# Nanobody design against a gammaproteobacterial thioredoxin-like protein

The target was a thioredoxin-like fold domain-containing protein from Gammaproteobacteria.

Target sequence: MKKITVYGSGCAACHKLKKLVENLIKENNVTAEVQYSDNFAEMAKLGILSVPAIAIDGQVKSSGSIPKRDEILKWLI

Starting nanobody, numbered sequentially along the chain: QVQLVESGGGLVQAGGSLRLSCTASGYSVSRMAMAWYRQAPGKERELVAAIFINGNTSYADSVKGRFTISRDNTKNTVSLQMDSLKPEDTAVYYCNAIARFPGRTPAEEFWGQGTQVTVSS

Computed backbone of the complex, before any changes:
């Protein structure tokens, strides 16, 4: 089971990314846990300097922008 | 070596305003994610506001609408404008920065010494 964390500041783009990930998981029947974190200290440990960001199983895949759906799907499957 | 120095703390009456400044040396504030934390006696340090490299900001729910974080690249400072201050805002305020240096794998974290803010009722 994949653990997905969306990092954000509460901004519109941050919520958009979380929703996009949730929708992709549902639409593709992916077994994953999705969390949203605004924990700046956690972001610091991961070297996340821009939001929104997405990490999968502890590995940062993107920061500072919303990735395209196809990119996110590749990380999920 | 990155160093952070806070200023602007003090004593203020409830409903008043203060502006905290954090001056960085050794690296540009434009290349760091920066934050203000605060710690009241007997409490854990908590995030107050953050500003990311891409300009996005984040605020604790307790300060939204009253506090504004901003960055001045010319002065190499990050500031926290604090309006409509309340006694529960009384704390030591700390400047924090996160930087990623070329050729260094983990990001590095830096802290200022803290500045006291006291809000009287």
């Amino acid at each position: 089971m994949k653990k997905i964390t969306v990092y954000g500041s509460g901004c519109a783009a941050c919520h958009k990314l979380k929703k996009l990930v949730e929708n992709l998981i549902k639409e593709n029947n992916v077994t994953a846990e999705v969390q949203y974190s605004d924990n700046f200290a956690e972001m610091a440990k991961l070297g996340i300097l821009s939001v929104p960001a997405i990490a999968i199983d502890g590995q940062v895949k993107s920061s500072g922008s919303i990735p395209k759906r196809d990119e996110i799907l590749k990380w999920l499957i | 070596q990155v160093q952070l120095v806070e200023s602007g703390g003090g004593l203020v009456q409830a409903g008043g305003s203060l502006r905290l400044s954090c001056t960085a040396s050794g690296y540009s504030v434009s290349r760091m994610a920066m934050a203000w934390y605060r710690q009241a006696p007997g409490k854990e340090r908590e995030l107050v506001a953050a500003i990311f490299i891409n300009g996005n900001t984040s605020y604790a729910d307790s300060v939204k609408g009253r506090f504004t974080i901003s960055r001045d690249n010319t002065k190499n400072t990050v500031s926290l404008q604090m309006d409509s201050l309340k006694p529960e805002d009384t704390a030591v305020y700390y400047c924090n920065a996160i930087a990623r240096f070329p050729g260094r794998t983990p990001a590095e974290e830096f802290w200022g010494q803290g500045t006291q803010v006291t809000v009287s009722s």

All structures and binding effects here were computed, not measured.

## Step 1: F52V

Set against the starting design, F52V was predicted to bind far worse. In the binder's CDR2, F52 had lain against target F40, M43, L49, S50 and V51. Valine is probably too short to span this largely hydrophobic patch, and the variant had no reliable pose.

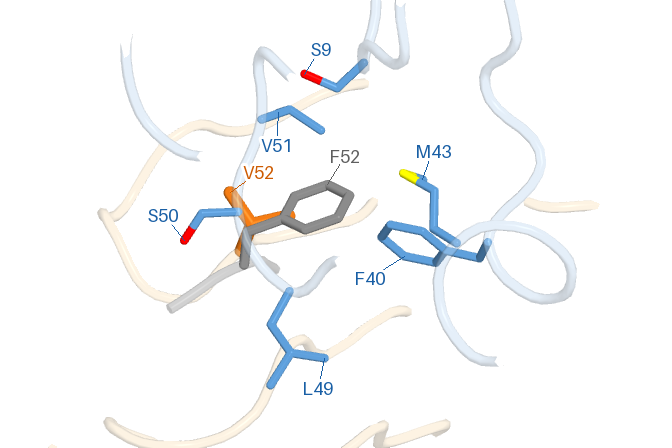
F52V near target F40, M43 and L49, with the old side chain gray, the new one orange and target residues blue. Throughout, dashed lines are the polar contacts of just the one model drawn; only those that persist from model to model count as bonds in the text.

## Step 2: F52P + I53V + I98L + E109D

The binder bearing F52P + I53V + I98L + E109D was predicted to stick less well than the starting design. I53 had shared a backbone hydrogen bond with target L49. In CDR3, I98 had touched target F40, A44 and L49, while E109 had no steady partner. The new pose was uncertain, and losing the ring at 52 is only one possible cause.

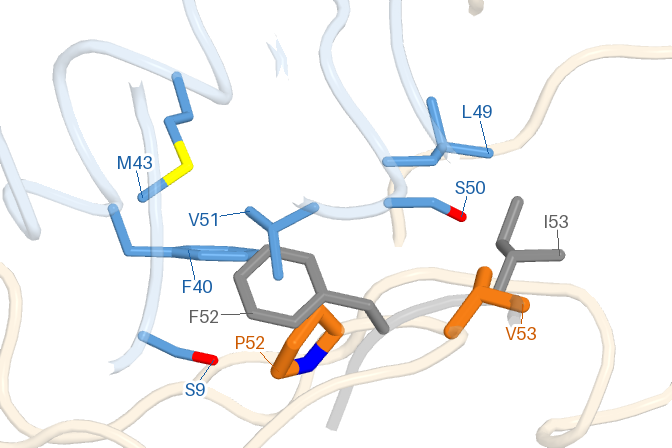
F52P + I53V beside target F40, M43, L49 and S50.

## Step 3: F52Q

F52Q fell far short of the starting design in the prediction, and no dependable pose emerged. Glutamine is longer than valine, but its polar amide probably suits the greasy target F40, M43 and L49 poorly.

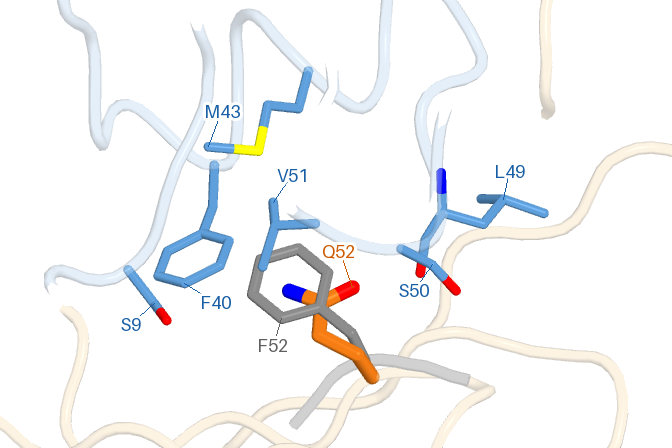
F52Q among target F40, M43, L49 and V51.

## Step 4: A33P + M34F + F52R + S58R

For A33P + M34F + F52R + S58R, predicted binding was far below that of the starting design. In CDR1, A33 had rested on target F40 and L49, while M34 only grazed F40. Binder S58 brushed target S9. Charge at 52 or proline at 33 could have disturbed the hydrophobic contacts, but the pose was unresolved and the mutations cannot be separated.

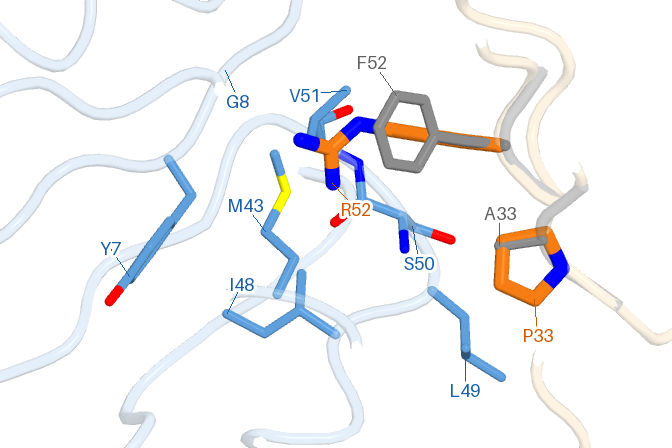
F52R + A33P, laid onto the earlier design's pose, near target M43, I48 and L49.

## Step 5: R100L

With R100L, the binder was expected to hold the target about as well as the starting design, which was kept. R100 in CDR3 had hydrogen-bonded to the backbone of target G47, whereas leucine only skimmed G47 and L49. That bond apparently contributed little.

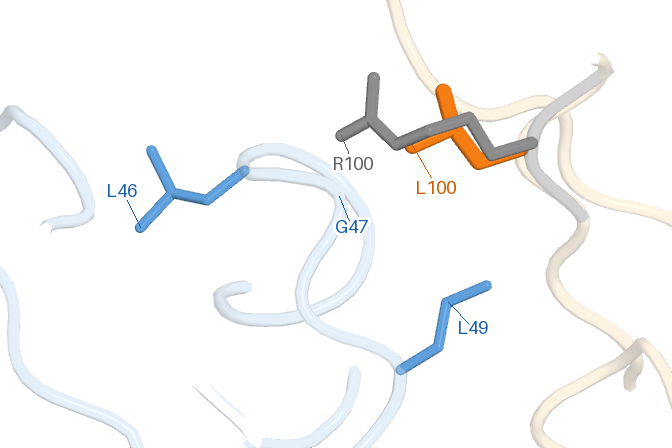
R100L near target L46, G47 and L49.

## Step 6: N54L + I98V

The binder bearing N54L + I98V was predicted to outperform the starting design and became the best design so far. L54 in CDR2 gave up asparagine's hydrogen bond to the target V51 backbone, stayed against target S50 and reached G64. The smaller V98 kept target F40, A44 and L49, and binder F52 gained target S9. The surfaces may have settled together more closely, though neither mutation was tested alone.

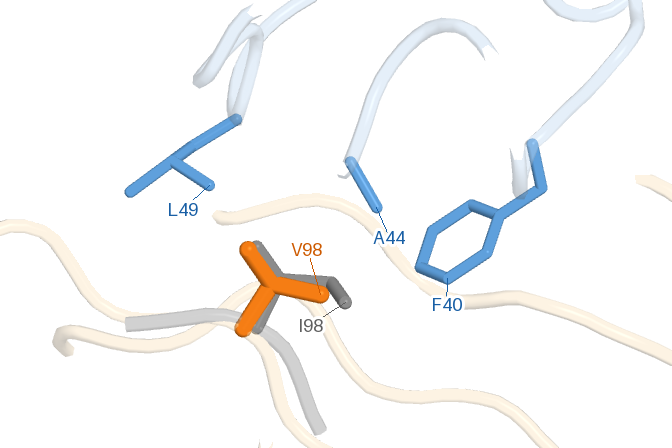
I98V against target F40, A44 and L49.

## Step 7: F52L + I53Y

Measured against the best design so far by computation, F52L + I53Y was far weaker, and the pose shifted. L52 lost target S9 and V51 while picking up A44. Y53 hydrogen-bonded to the target A44 backbone, and the backbone pairing with target L49 passed to binder L54. Framework residues Y37 and L47 came off target F40, and binder A33 left target L49. The new contacts apparently could not replace the original seating.

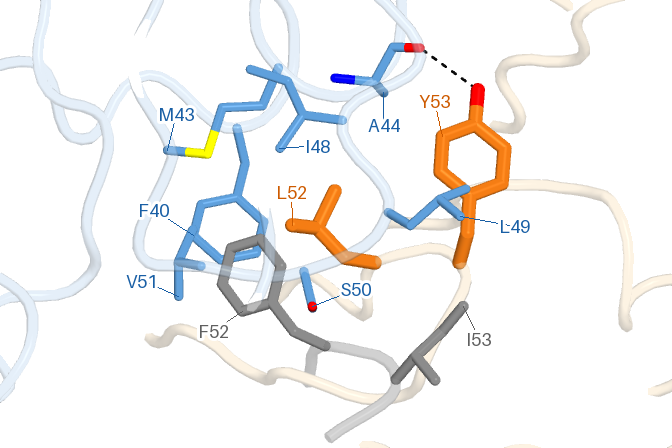
F52L + I53Y near target F40, M43, A44 and L49.

## Step 8: M34L + N56F

The M34L + N56F binder was modelled as sticking far less well than the best design so far, with no trustworthy pose. M34 had hardly met the target, while N56 in CDR2 had leaned on target V51. A phenyl ring may be too bulky there, although position 34 usually faces the nanobody core and could also have mattered.

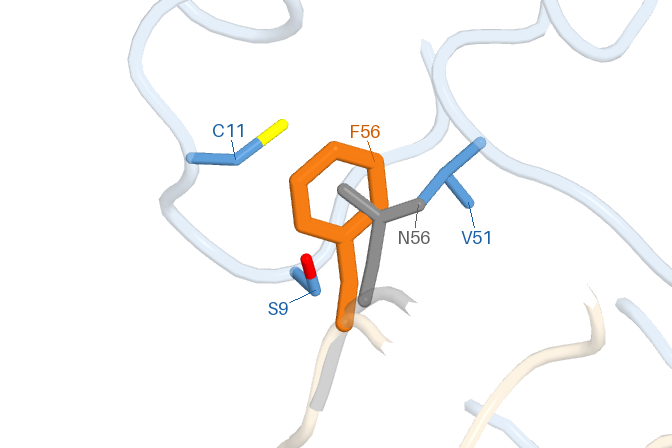
N56F near target S9, C11 and V51.

## Step 9: A50Y

A50Y underperformed the best design so far by a large predicted margin. Like alanine, the tyrosine in CDR2 touched target F40, but binder V98 lost F40 and binder F52 lost target S9. With these neighbors, the added ring seems to have displaced existing packing.

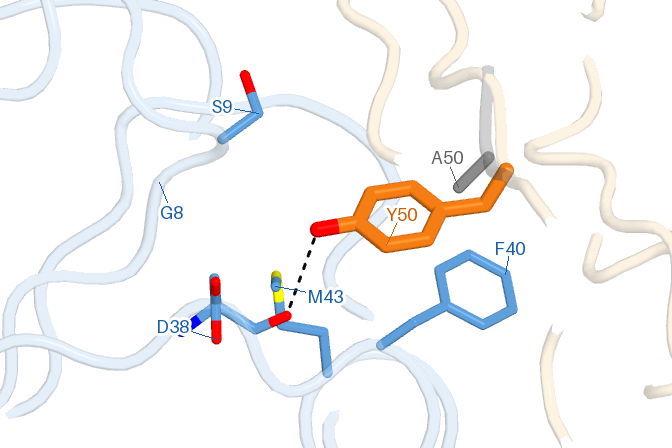
A50Y near target S9, D38, F40 and M43.

## Step 10: R31Y + L54D + T57I + R100H

The set R31Y + L54D + T57I + R100H was predicted to trail the best design so far. Binder positions 31 and 57 still only brushed target L49 and S9, respectively. H100 kept the hydrogen bond to target G47 and leaned on L49. D54 bonded to the target V51 backbone but left G64. Binder F52 again lost target S9 and V98 lost F40, which may have outweighed the added bond.

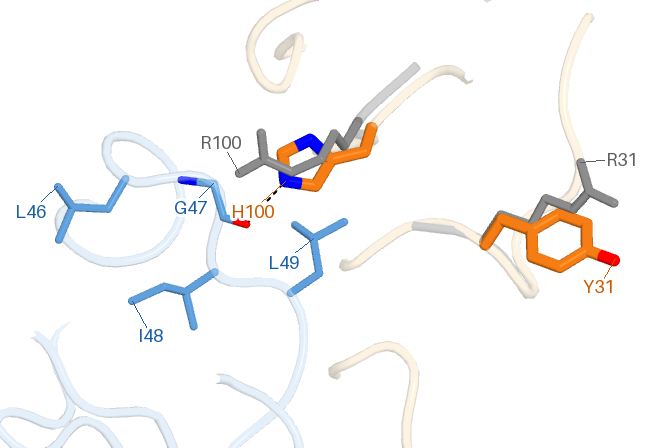
R100H + R31Y near target G47, I48 and L49.

## Step 11: A35M

The binder carrying A35M was expected to stick far more weakly than the best design so far, and could not be placed with confidence. A35 in CDR1 had sat directly against target F40. Methionine probably took up space that the target's ring needed.

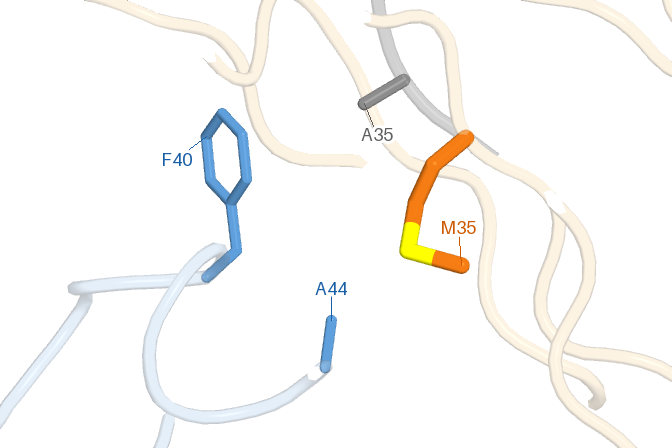
A35M beside target F40 and A44.

## Step 12: I53V

The I53V binder beat the best design so far in the prediction and replaced it. Valine kept both the backbone hydrogen bond and the packing with target L49. It is still β-branched and hydrophobic, just smaller, and the unchanged contacts do not explain the gain.

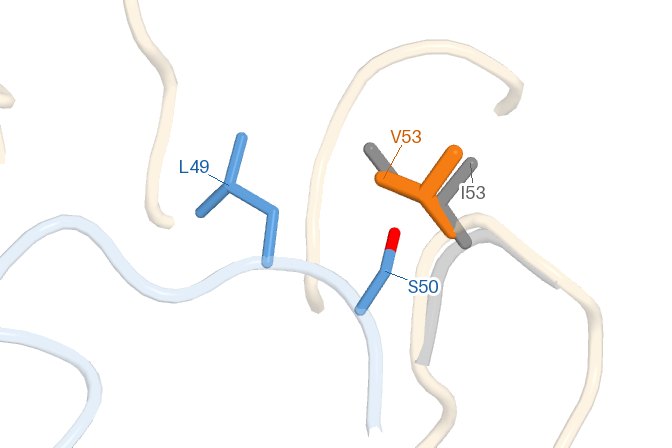
I53V beside target L49 and S50.

## Step 13: L54N + N56S

For L54N + N56S, predicted binding was level with the best design so far, so the pair was not kept. N54 left target G64 but hydrogen-bonded to target S50 and the V51 backbone. S56 had only a glancing touch on target V51 and S9. Polar bonds may have offset the lost packing.

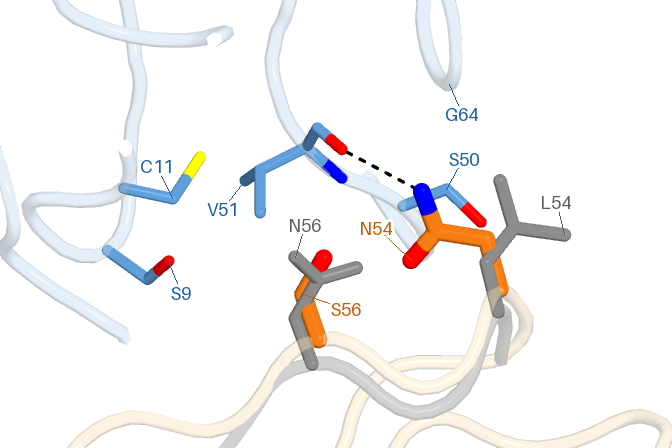
L54N + N56S near target S9, S50, V51 and G64.

## Step 14: V53P + N96D

With V53P + N96D, the binder was predicted to hold far less well than the best design so far, and its pose was unreliable. Proline has no backbone NH and restricts the loop, which could disrupt the pairing of V53 with target L49. N96 in CDR3 had grazed target F40, so a charge there may also have hurt.

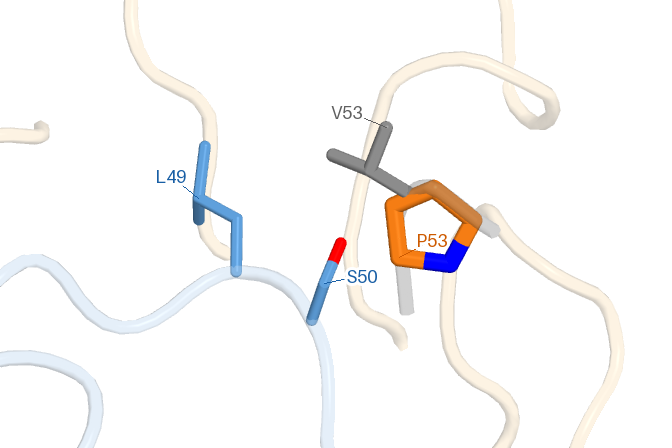
V53P beside target L49 and S50.

## Step 15: A50Y

A50Y, now on the V53 background, greatly underperformed the best design so far in the model. Y50 touched target F40 and added a hydrogen bond to the target D38 backbone, but binder Y37 and V98 both lost F40. With F52 still alongside, crowding was again a plausible cause.

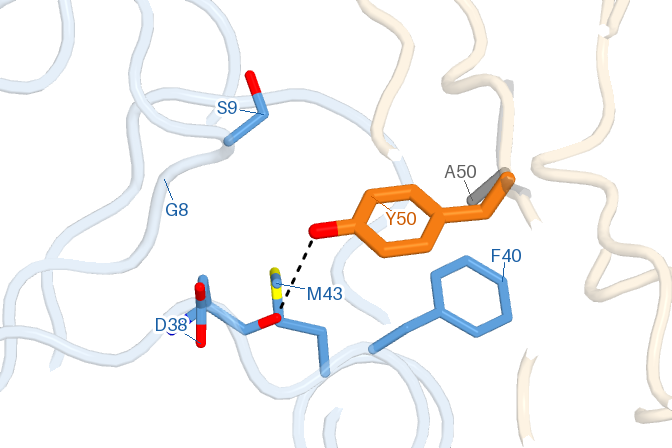
A50Y beside target G8, D38 and F40.

## Step 16: F52M

Compared with the best design so far, F52M came out far worse in predicted binding. Methionine kept target F40, L49 and S50 but lost S9, M43 and V51. Binder N56 gained a hydrogen bond to target S9, while V98 came off F40. Next to the small binder A50, the slimmer side chain probably left the patch underfilled.

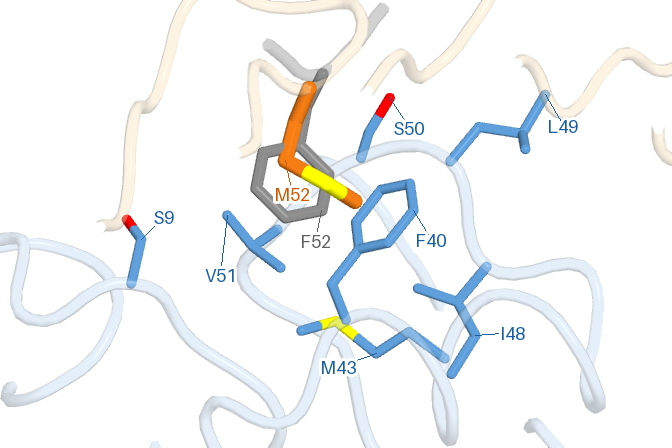
F52M among target F40, M43, L49 and V51.

## Step 17: A50Y + F52M + L54N + N56P

The binder bearing A50Y + F52M + L54N + N56P was predicted to stick better than the best design so far and took its place. Y50 lay against target S9, F40 and M43 and hydrogen-bonded to the D38 backbone. M52 covered target F40, M43, L49, S50 and V51. N54 traded target G64 for the bond to the V51 backbone, and P56 rested on V51.

A50Y and F52M had each been strongly unfavorable alone. Flexible methionine may have made room for tyrosine, which in turn covered what phenylalanine had vacated. The pair was never tested without N54 and P56, so those may share the credit.

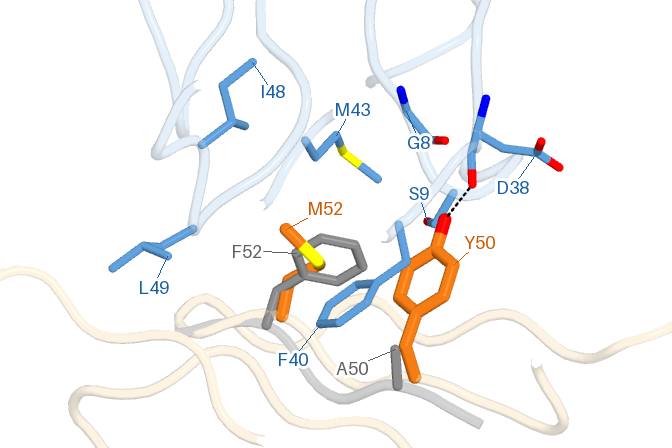
F52M + A50Y against target S9, D38, F40, M43 and L49.

## Step 18: T57A

The T57A binder was predicted to perform like the best design so far, and the mutation was not kept. Threonine and alanine at this CDR2 position both only grazed target S9, so the side chain probably mattered little.

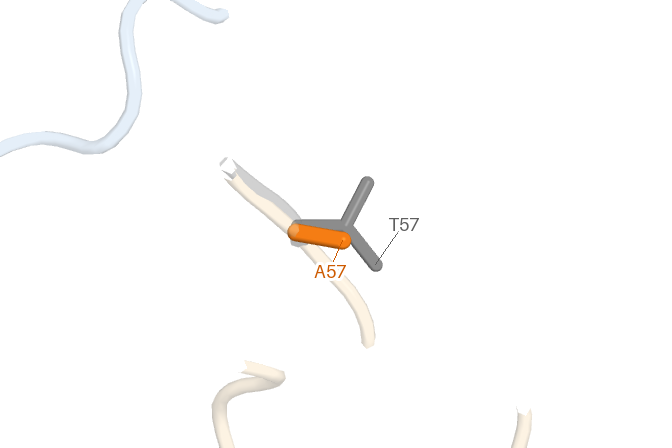
Close-up of T57A, with no target residue near enough to be drawn.

## The resulting design

The best design overall came from step 17. It carried A50Y + F52M + I53V + N56P + I98V, with position 54 back at asparagine. Its modelled interface was confident, and it was predicted to bind far better than the start.

Final sequence: QVQLVESGGGLVQAGGSLRLSCTASGYSVSRMAMAWYRQAPGKERELVAYIMVNGPTSYADSVKGRFTISRDNTKNTVSLQMDSLKPEDTAVYYCNAVARFPGRTPAEEFWGQGTQVTVSS

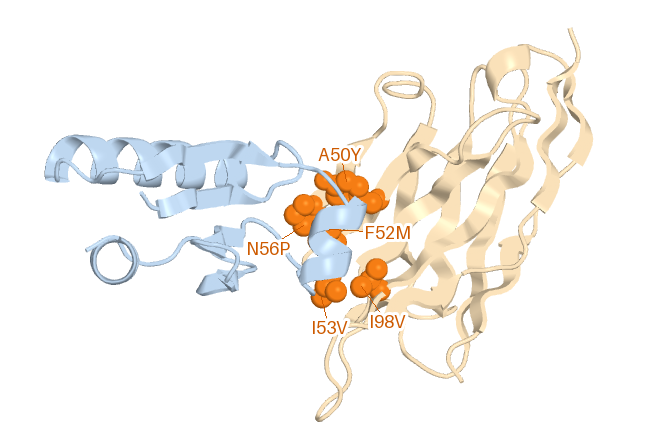
The whole final complex, with the target pale blue, the binder pale orange and side chains that differ from the start as orange spheres.

## What the predictions favor against this target

The predictions favored a close hydrophobic fit around target F40, supplied by binder A33, A35, Y37, L47, Y50, M52 and V98. Position 35 appeared to need a small side chain. Position 52 needed a large nonpolar one matched to its neighbors: phenylalanine with A50, or methionine with Y50, N54 and P56.

Along target L49 to V51, the favored arrangement was valine at binder 53, with its backbone bonded to L49, asparagine or leucine at 54, and a compact residue at 56. Binder positions 57 and 100 tolerated the single mutations tried.

The predictions argued against short or polar residues at 52, bulk at 35, and making either A50Y or F52M alone. Proline or tyrosine at 53 and phenylalanine at 56 were also suspect, though seen only in combinations. An extra hydrogen bond did not compensate when packing on target F40 was lost.